# Recognition of a Cu-Zn superoxide dismutase by a helical minibinder

The target is superoxide dismutase [Cu-Zn] from Sphingomonadales, possibly a single domain of it: MMAGCSSEPLYENEAAVQANNVVETVEGLSADLRDINGETLARATLEQTGDAVRVRIDAAGLPAGTYGAHVHMTGRCDAPDFASAGGHWNPTDHRHGRDNPQGAHMGDLPNLVVAADGSGAISFDITGATLRGAGNPVMDEDGAAVIVHADPDDYRTDPSGNSGARIACGVIG

The starting design is a 71-residue minibinder: QEYFGMNEKNRQEAIAFMRRLAEEAKVSEEEFQRKLPKLLESMEENLEQKGGVVEKAAMASFIIDFFYENQ

Predicted starting complex, target first:
Amino acid sequence: MMAGCSSEPLYENEAAVQANNVVETVEGLSADLRDINGETLARATLEQTGDAVRVRIDAAGLPAGTYGAHVHMTGRCDAPDFASAGGHWNPTDHRHGRDNPQGAHMGDLPNLVVAADGSGAISFDITGATLRGAGNPVMDEDGAAVIVHADPDDYRTDPSGNSGARIACGVIG
Amino acid sequence: QEYFGMNEKNRQEAIAFMRRLAEEAKVSEEEFQRKLPKLLESMEENLEQKGGVVEKAAMASFIIDFFYENQ
């Protein structure tokens, strides 16, 4: 058998995805957020969802606490300070923080809260962003990175919400 | 781990550190000198909020974000 007959046609999930102005092919990007010793502390995924990029970050080795998290403008994570990632991703030329009247950077994310059992996650839609291409692409010629900071982002104070040291960095790719 | 405090020795070390990070951010020496007074003021305010001492890694992150924010 033939079953060697193929499975039922997929009835063309993929064709249905193309129909009628469905413009998004879901193509995910990811980053493995590592400390200065190369140990993974968190993992991030980025997906196009409509007119937004959905960023998810899952804790994987962080102690319990609250950590600032941001998309940074350059896809480099050179230890020990991760300065090579540049500043917060900011194609709209805003100041820092969603509670700042002149904010926020497009790369400003909610804090990552990690529980005593080591679990913690954020999921946040960056409206007006694209993964690549037109508009405000996260992935431009210099790429981008995701960084977790030692302290909470206060959502207001320039330039980075007093979030402290860059403790984990991952190149988006 | 290394920390910055509010004494003159640490201020000079902080300025040298700021210059290195400015070079990484592609800030010219002329622009660095122009921005340095505001950066020092902002750093002193941050140090006061942190009790007069801050970890060097935290200060590095602050300084880099300062230069990109104030381009």
């Amino acid at each position: 058998m033939m079953a060697g007959c193929s499975s039922e046609p997929l009835y063309e999930n993929e064709a249905a995805v193309q129909a009628n102005n469905v413009v998004e092919t879901v193509e995910g990007l990811s980053a493995d957020l590592r400390d200065i010793n190369g140990e993974t502390l968190a993992r991030a995924t980025l997906e196009q969802t409509g007119d937004a990029v959905r960023v998810r970050i899952d804790a994987a080795g962080l102690p319990a606490g609250t950590y600032g998290a941001h998309v940074h403008m350059t896809g480099r994570c050179d230890a020990p300070d991760f300065a090579s990632a540049g500043g917060h991703w900011n194609p709209t030329d805003h100041r820092h923080g969603r509670d700042n009247p002149q904010g926020a950077h497009m790369g400003d994310l909610p804090n990552l809260v990690v529980a005593a059992d080591g679990s913690g996650a954020i999921s946040f839609d960056i409206t007006g962003a694209t993964l690549r291409g037109a508009g405000n692409p996260v992935m431009d010629e210099d790429g981008a990175a995701v960084i977790v900071h030692a302290d909470p982002d206060d959502y207001r104070t320039d330039p980075s919400g007093n979030s402290g040291a860059r403790i984990a960095c991952g190149v988006i790719g | 781990q290394e920390y910055f405090g509010m004494n003159e020795k640490n201020r000079q070390e902080a300025i040298a550190f700021m210059r290195r990070l400015a070079e990484e951010a592609k800030v010219s020496e002329e622009e660095f000198q122009r921005k340095l007074p505001k950066l020092l003021e902002s750093m002193e305010e941050n140090l006061e909020q942190k009790g007069g001492v801050v970890e060097k890694a935290a200060m590095a992150s602050f300084i880099i974000d300062f230069f990109y924010e104030n381009q």

The site is built mostly of loops. Target residues P159, S160, N162, G164, A165 and R166 form one stretch, M73, A83, G86 and G87 offer a surface for packing, and R95 and H105 supply polar partners. The binder meets them chiefly through helix 3, with some help from helix 2.

All structures and binding outcomes here are computed, not measured. Each step mutates the best design so far, and only improvements are carried forward.

## Step 1: F62Q

Binder F62, in helix 3, rests against target P159. Owing to F62Q, the complex is predicted to weaken. The variant cannot be placed reliably on the target, so its contacts are unknown. Aromatic rings stack well on proline, and a polar amide is probably a poor substitute.

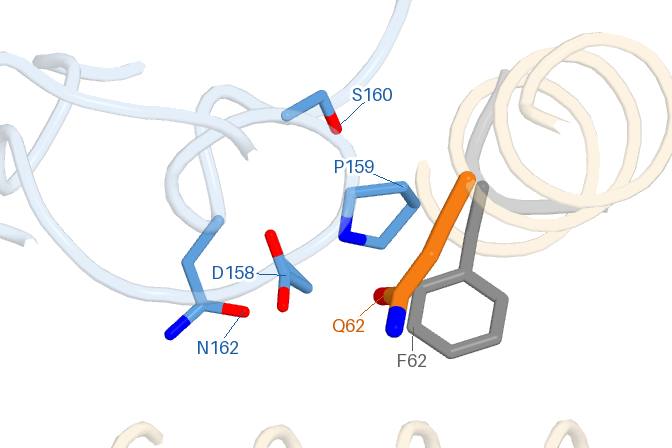
F62Q, with the old side chain in gray, the new one in orange, and target D158, P159, S160 and N162 in blue. Here and below, any dashes link polar atoms that lie close in one sampled model; a bond that most other predictions lack is treated as absent in the text.

## Step 2: D65K

Binder D65, in helix 3, forms a salt bridge with target R166 and lies against P159 and S160. With D65K, predicted binding deteriorates sharply, and no dependable binding geometry emerges. The likely cause is charge reversal, which would set a cation beside the arginine.

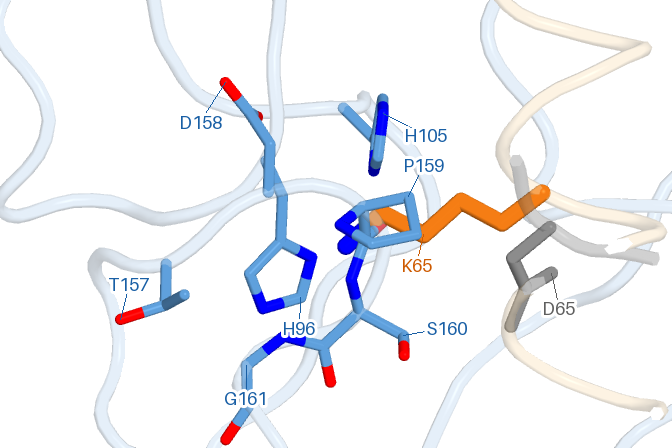
D65K, overlaid on the earlier design's pose, near target H105, D158, P159 and S160.

## Step 3: E69Y

Binder E69, near the end of helix 3, forms a salt bridge with target R95, hydrogen-bonds to H105 and touches P159, close to the like charge of D158. In the E69Y variant, modelled recognition is poorer. Tyrosine hydrogen-bonds to R95 and D158 and still meets P159, but the salt bridge and the H105 bond are gone. A bulky ring may fit this polar corner less well than a side chain that can engage H105.

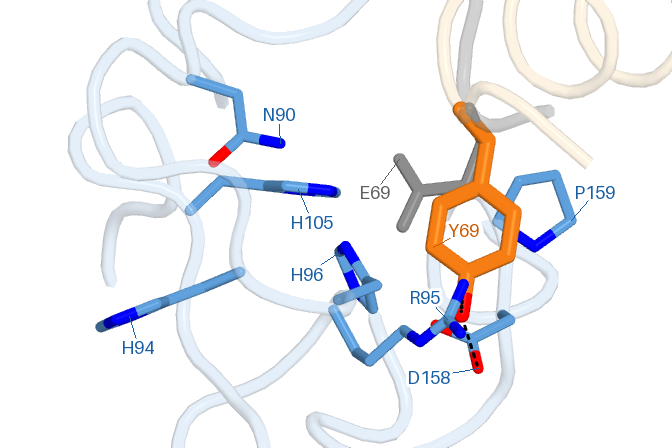
E69Y among target R95, H105, D158 and P159.

## Step 4: K35L

Binder K35, in helix 2, has no lasting contact with the target. After K35L, the binder is expected to hold on more tightly, and the mutation is carried forward. Leucine makes no lasting contact either, so the interface does not explain the gain. It may stabilize the binder's own helical fold.

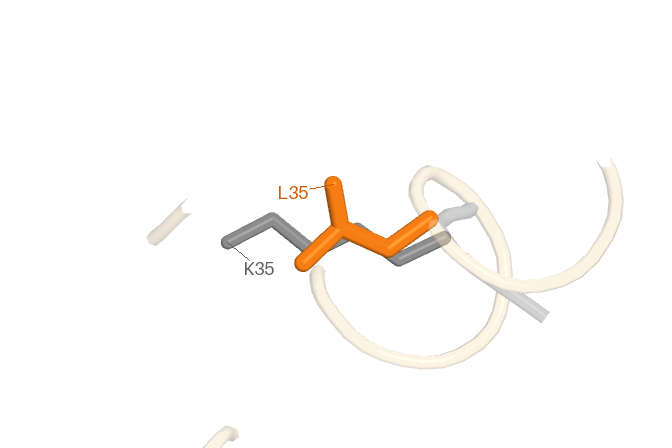
K35L, with no target residue near enough to be drawn.

## Step 5: A58V+E69F

Binder A58, in helix 3, sits against target G164 and A165, while E69 engages R95 and H105. The A58V+E69F change seems to hurt predicted binding badly, leaving no trustworthy arrangement to inspect. Branched valine may crowd the target backbone, and the phenylalanine ring cannot replace glutamate's hydrogen bonds. Either mutation could be responsible.

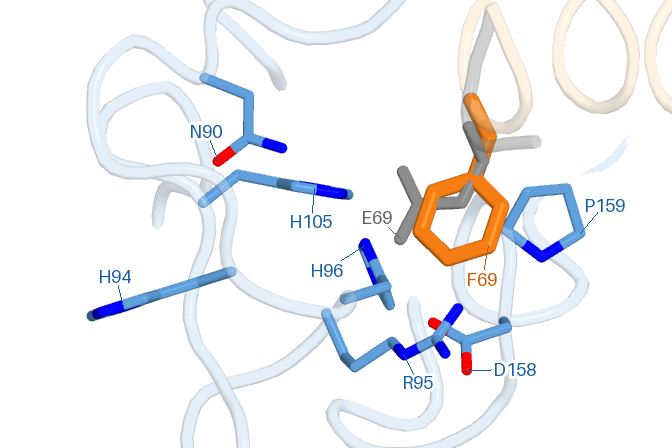
E69F near target R95, H105, D158 and P159.

## Step 6: R20K+Q49E

Binder R20, in helix 1, has no regular target partner, whereas Q49, in helix 2, hydrogen-bonds to target N162. With R20K+Q49E, the modelled complex stays intact as before, and the pair is not retained. K20 remains unengaged and E49 keeps the bond, presumably because a carboxylate can also accept it from asparagine.

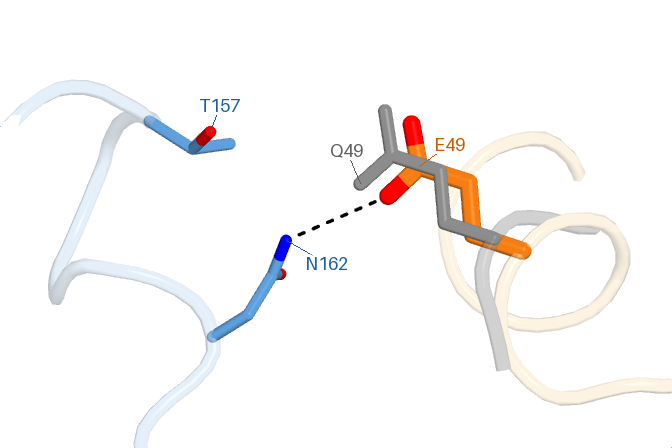
Q49E beside target T157 and N162.

## Step 7: A58M+I64M

Binder A58 lies against target G164 and A165, and I64, further along helix 3, against A83. For A58M+I64M, computed binding deteriorates greatly versus the best design so far. The variant's placement is too uncertain to assign contacts. Methionine may be too long for the space alanine occupies, although a cost at position 64 cannot be excluded.

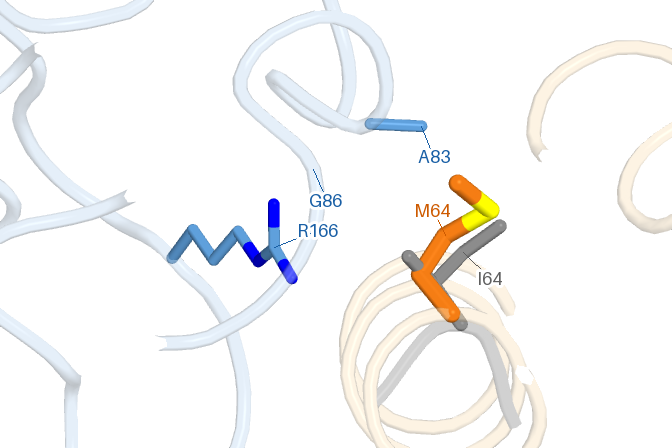
I64M with target A83, G86 and R166.

## Step 8: S61N

Binder S61, in helix 3, hydrogen-bonds to target R166 and the backbone of G164. In the S61N variant, predicted recognition about equals that of the best design so far, so serine stays. Asparagine preserves both bonds and adds one to target S160. Elsewhere, binder K50 loses its salt bridge with target D151, and binder K26 approaches the like charge of target R76. These gains and losses may cancel.

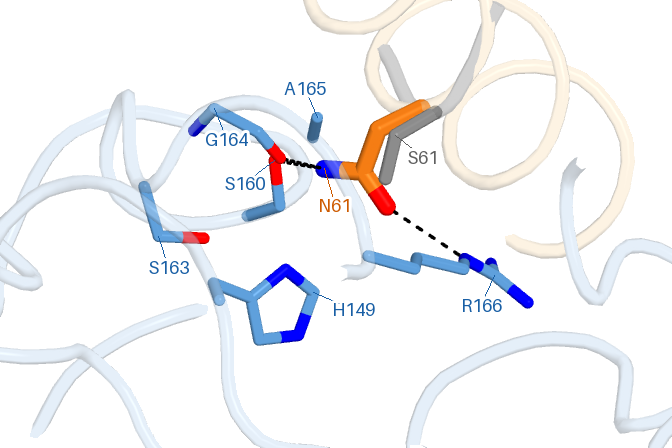
S61N among target S160, G164, A165 and R166.

## Step 9: S61A+Y68H

Binder S61 bonds to target G164 and R166, while Y68, in helix 3, covers M73, G86 and G87. After S61A+Y68H, the binder is predicted to hold on more loosely. A61 touches target A165 and R166 without the hydrogen bonds, and H68 meets the same residues as tyrosine. The loss could reflect the missing serine hydroxyl, the smaller ring, or both.

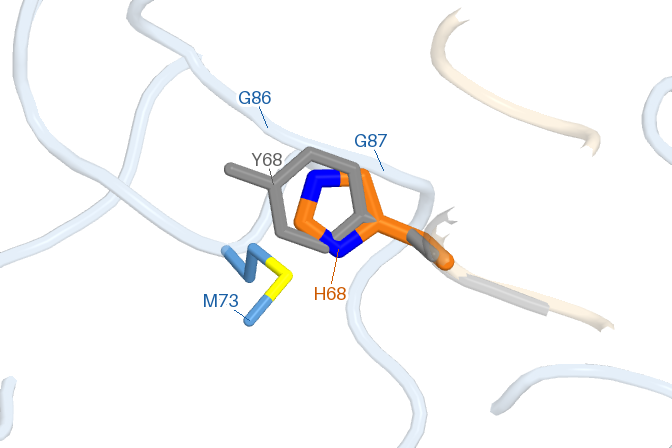
Y68H against target M73, G86 and G87.

## Step 10: D65G+Y68E

Binder D65 pairs with target R166, and Y68 lies over M73, G86 and G87. The D65G+Y68E change seems to do severe harm to modelled binding, and no reliable complex results. Glycine removes the carboxylate and tends to destabilize helices, while glutamate puts a charge in place of a flat packing surface. Both plausibly contribute.

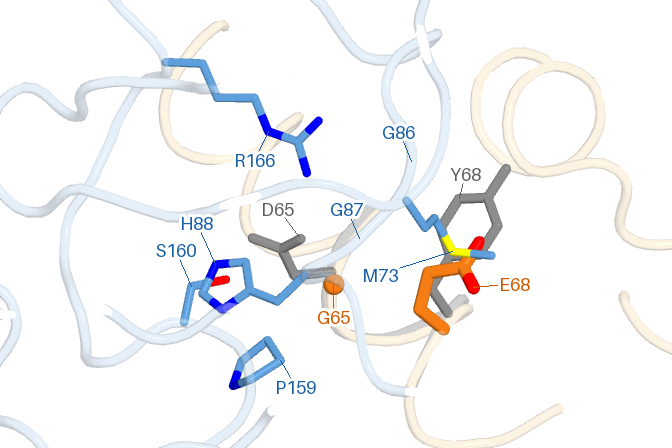
D65G+Y68E with target M73, G86, G87, P159, S160 and R166.

## Step 11: L21R+A58I

Binder L21, in helix 1, only grazes target D81, while A58 nestles against G164 and A165. Owing to L21R+A58I, the predicted complex weakens greatly, and its geometry is unresolved. Valine, methionine and isoleucine at position 58 all accompany large losses. This suggests a tight space, though none is tested alone.

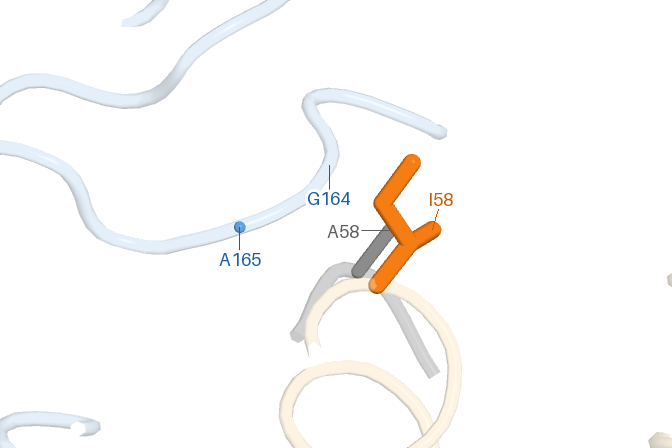
A58I facing target G164 and A165.

## Step 12: N46Y

Binder N46, in helix 2, hydrogen-bonds to target N162. With N46Y, predicted binding improves greatly over the best design so far, and the mutation joins K35L. Tyrosine leans against N162 instead of bonding to it, and binder D65 gains a hydrogen bond to target S160. The broad ring may cover this loop better than a small amide, whose hydrogen bond competes with water.

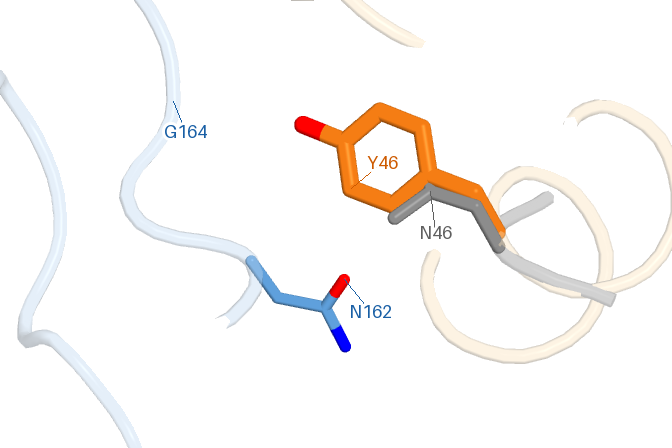
N46Y beside target N162 and G164.

## Step 13: Q49V

Binder Q49 hydrogen-bonds to target N162. In the Q49V variant, computed recognition is essentially unchanged, and glutamine stays. Valine only brushes N162, while binder E69 gains a bond to the backbone of target H96. The hydrogen bond from position 49 appears dispensable.

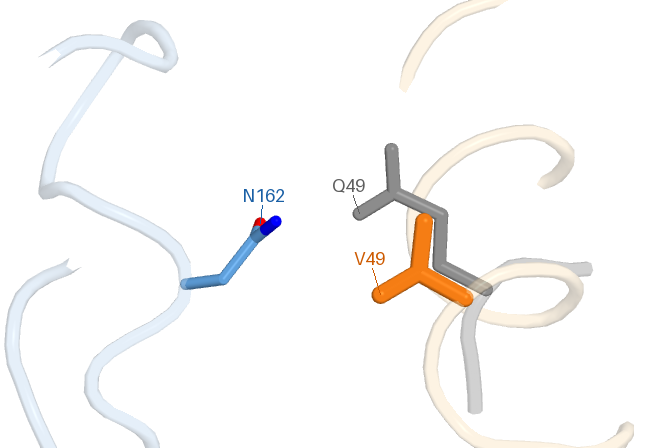
Q49V next to target N162.

## Step 14: F62L+I64Y

Binder F62 rests on target P159, and I64 on A83. After F62L+I64Y, the binder's expected hold is looser. L62 makes only glancing contact with P159 and N162. Y64 meets target A83 and D81, hydrogen-bonding to the latter, and binder Y68 gains a bond to the A83 backbone. However, binder S61 loses target R166, and binder A58 loses target A165. The new bonds apparently fail to offset poorer seating of helix 3, though the two mutations cannot be judged separately.

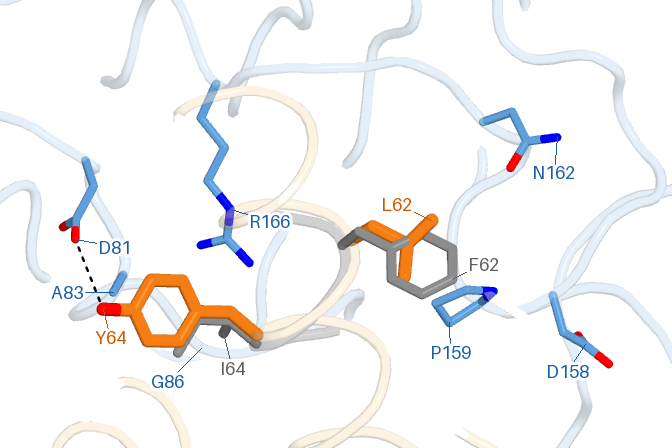
F62L+I64Y with target D81, A83, P159, N162 and R166.

## Step 15: Q49H

Binder Q49, the hydrogen-bond partner of target N162, becomes histidine. The Q49H change seems to do nothing to predicted binding and is not kept. The ring lies against N162 without the bond, further suggesting a tolerant position.

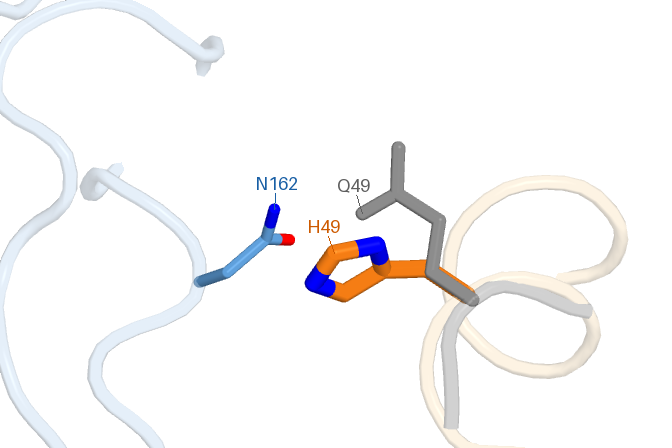
Q49H alongside target N162.

## Step 16: E55P+F66W

Binder E55, in a loop, has no persistent target contact, and F66, in helix 3, just reaches target P159. Owing to E55P+F66W, the complex is predicted to strengthen, and both mutations are carried forward.

P55 remains unengaged and W66 still only skims P159, so the changes in contact lie elsewhere. Binder F17 now meets target D81, and binder I64 meets target R166. Binder E24 exchanges proximity to the like charge of D81 for a salt bridge with target R76. Binder K50 and A58 lose target D151 and A165, respectively. Proline may stiffen the loop, or tryptophan may shift the helices, but neither can be credited alone.

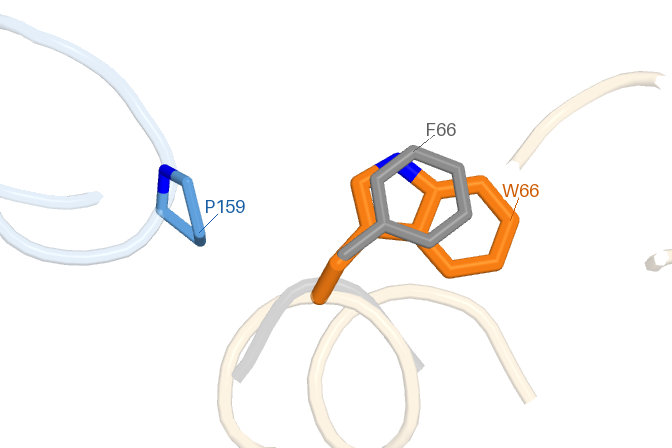
F66W near target P159.

## Step 17: Q49L+E69N

Binder Q49 bonds to target N162, while E69 engages R95 and H105 near the like charge of D158. With Q49L+E69N, predicted binding holds steady, and the pair is not adopted. L49 scarcely reaches N162. N69 hydrogen-bonds to target H105 and D158, and through its backbone to R95, and both N69 and binder W66 settle against target P159. Relief of the repulsion from D158 may compensate for the lost salt bridge.

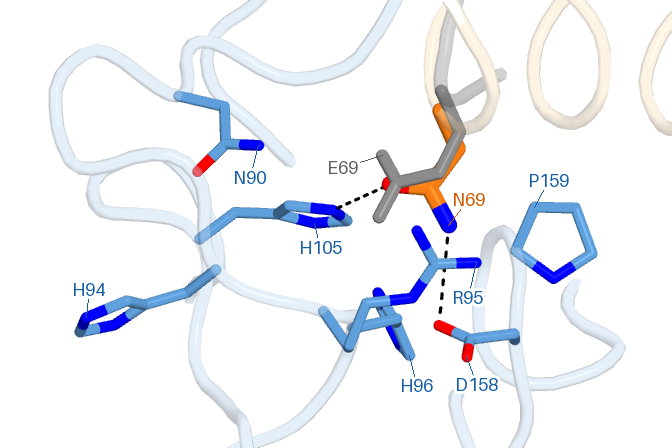
E69N among target R95, H105, D158 and P159.

## The resulting design: K35L+N46Y+E55P+F66W

The best design overall comes from step 16. Its predicted binding is far better than that of the start, and its interface is modelled with confidence.

Its sequence is: QEYFGMNEKNRQEAIAFMRRLAEEAKVSEEEFQRLLPKLLESMEEYLEQKGGVVPKAAMASFIIDWFYENQ

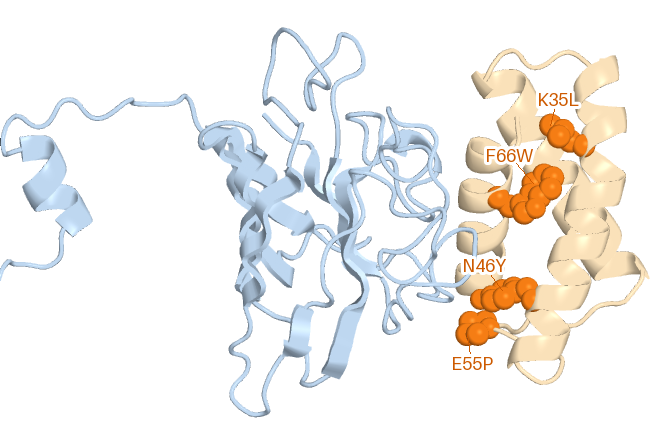
The whole final complex, with the target in pale blue, the binder in pale orange and the side chains that differ from the start as orange spheres.

## What this target wants from a binder

The predictions favor an interface carried by binder helix 3. They prefer a small residue at 58 against target G164, an aromatic ring at 62 on P159, and aspartate at 65 to engage R166 and S160. Binder position 61 accepts serine or asparagine, both of which bond to the G164 backbone. Binder I64 on target A83 and Y68 over M73, G86 and G87 complete the packing, although neither is varied alone. At binder position 69, a polar side chain that bonds to target H105 appears suitable, and its charge may be optional.

Beyond that helix, tyrosine at 46 brings the largest predicted gain, although its contact with target N162 is not evident in the final complex. Leucine at 35 and the pairing of P55 with W66 are also favored, probably indirectly. Binder F17 and E24 add contacts with target D81 and R76, and position 49 tolerates varied chemistry.

The predictions argue against a positive charge at 65, loss of the ring at 62 and an aromatic residue at 69. On the weaker evidence of paired mutations, they also disfavor enlarging A58 or replacing Y68 with a smaller or charged side chain.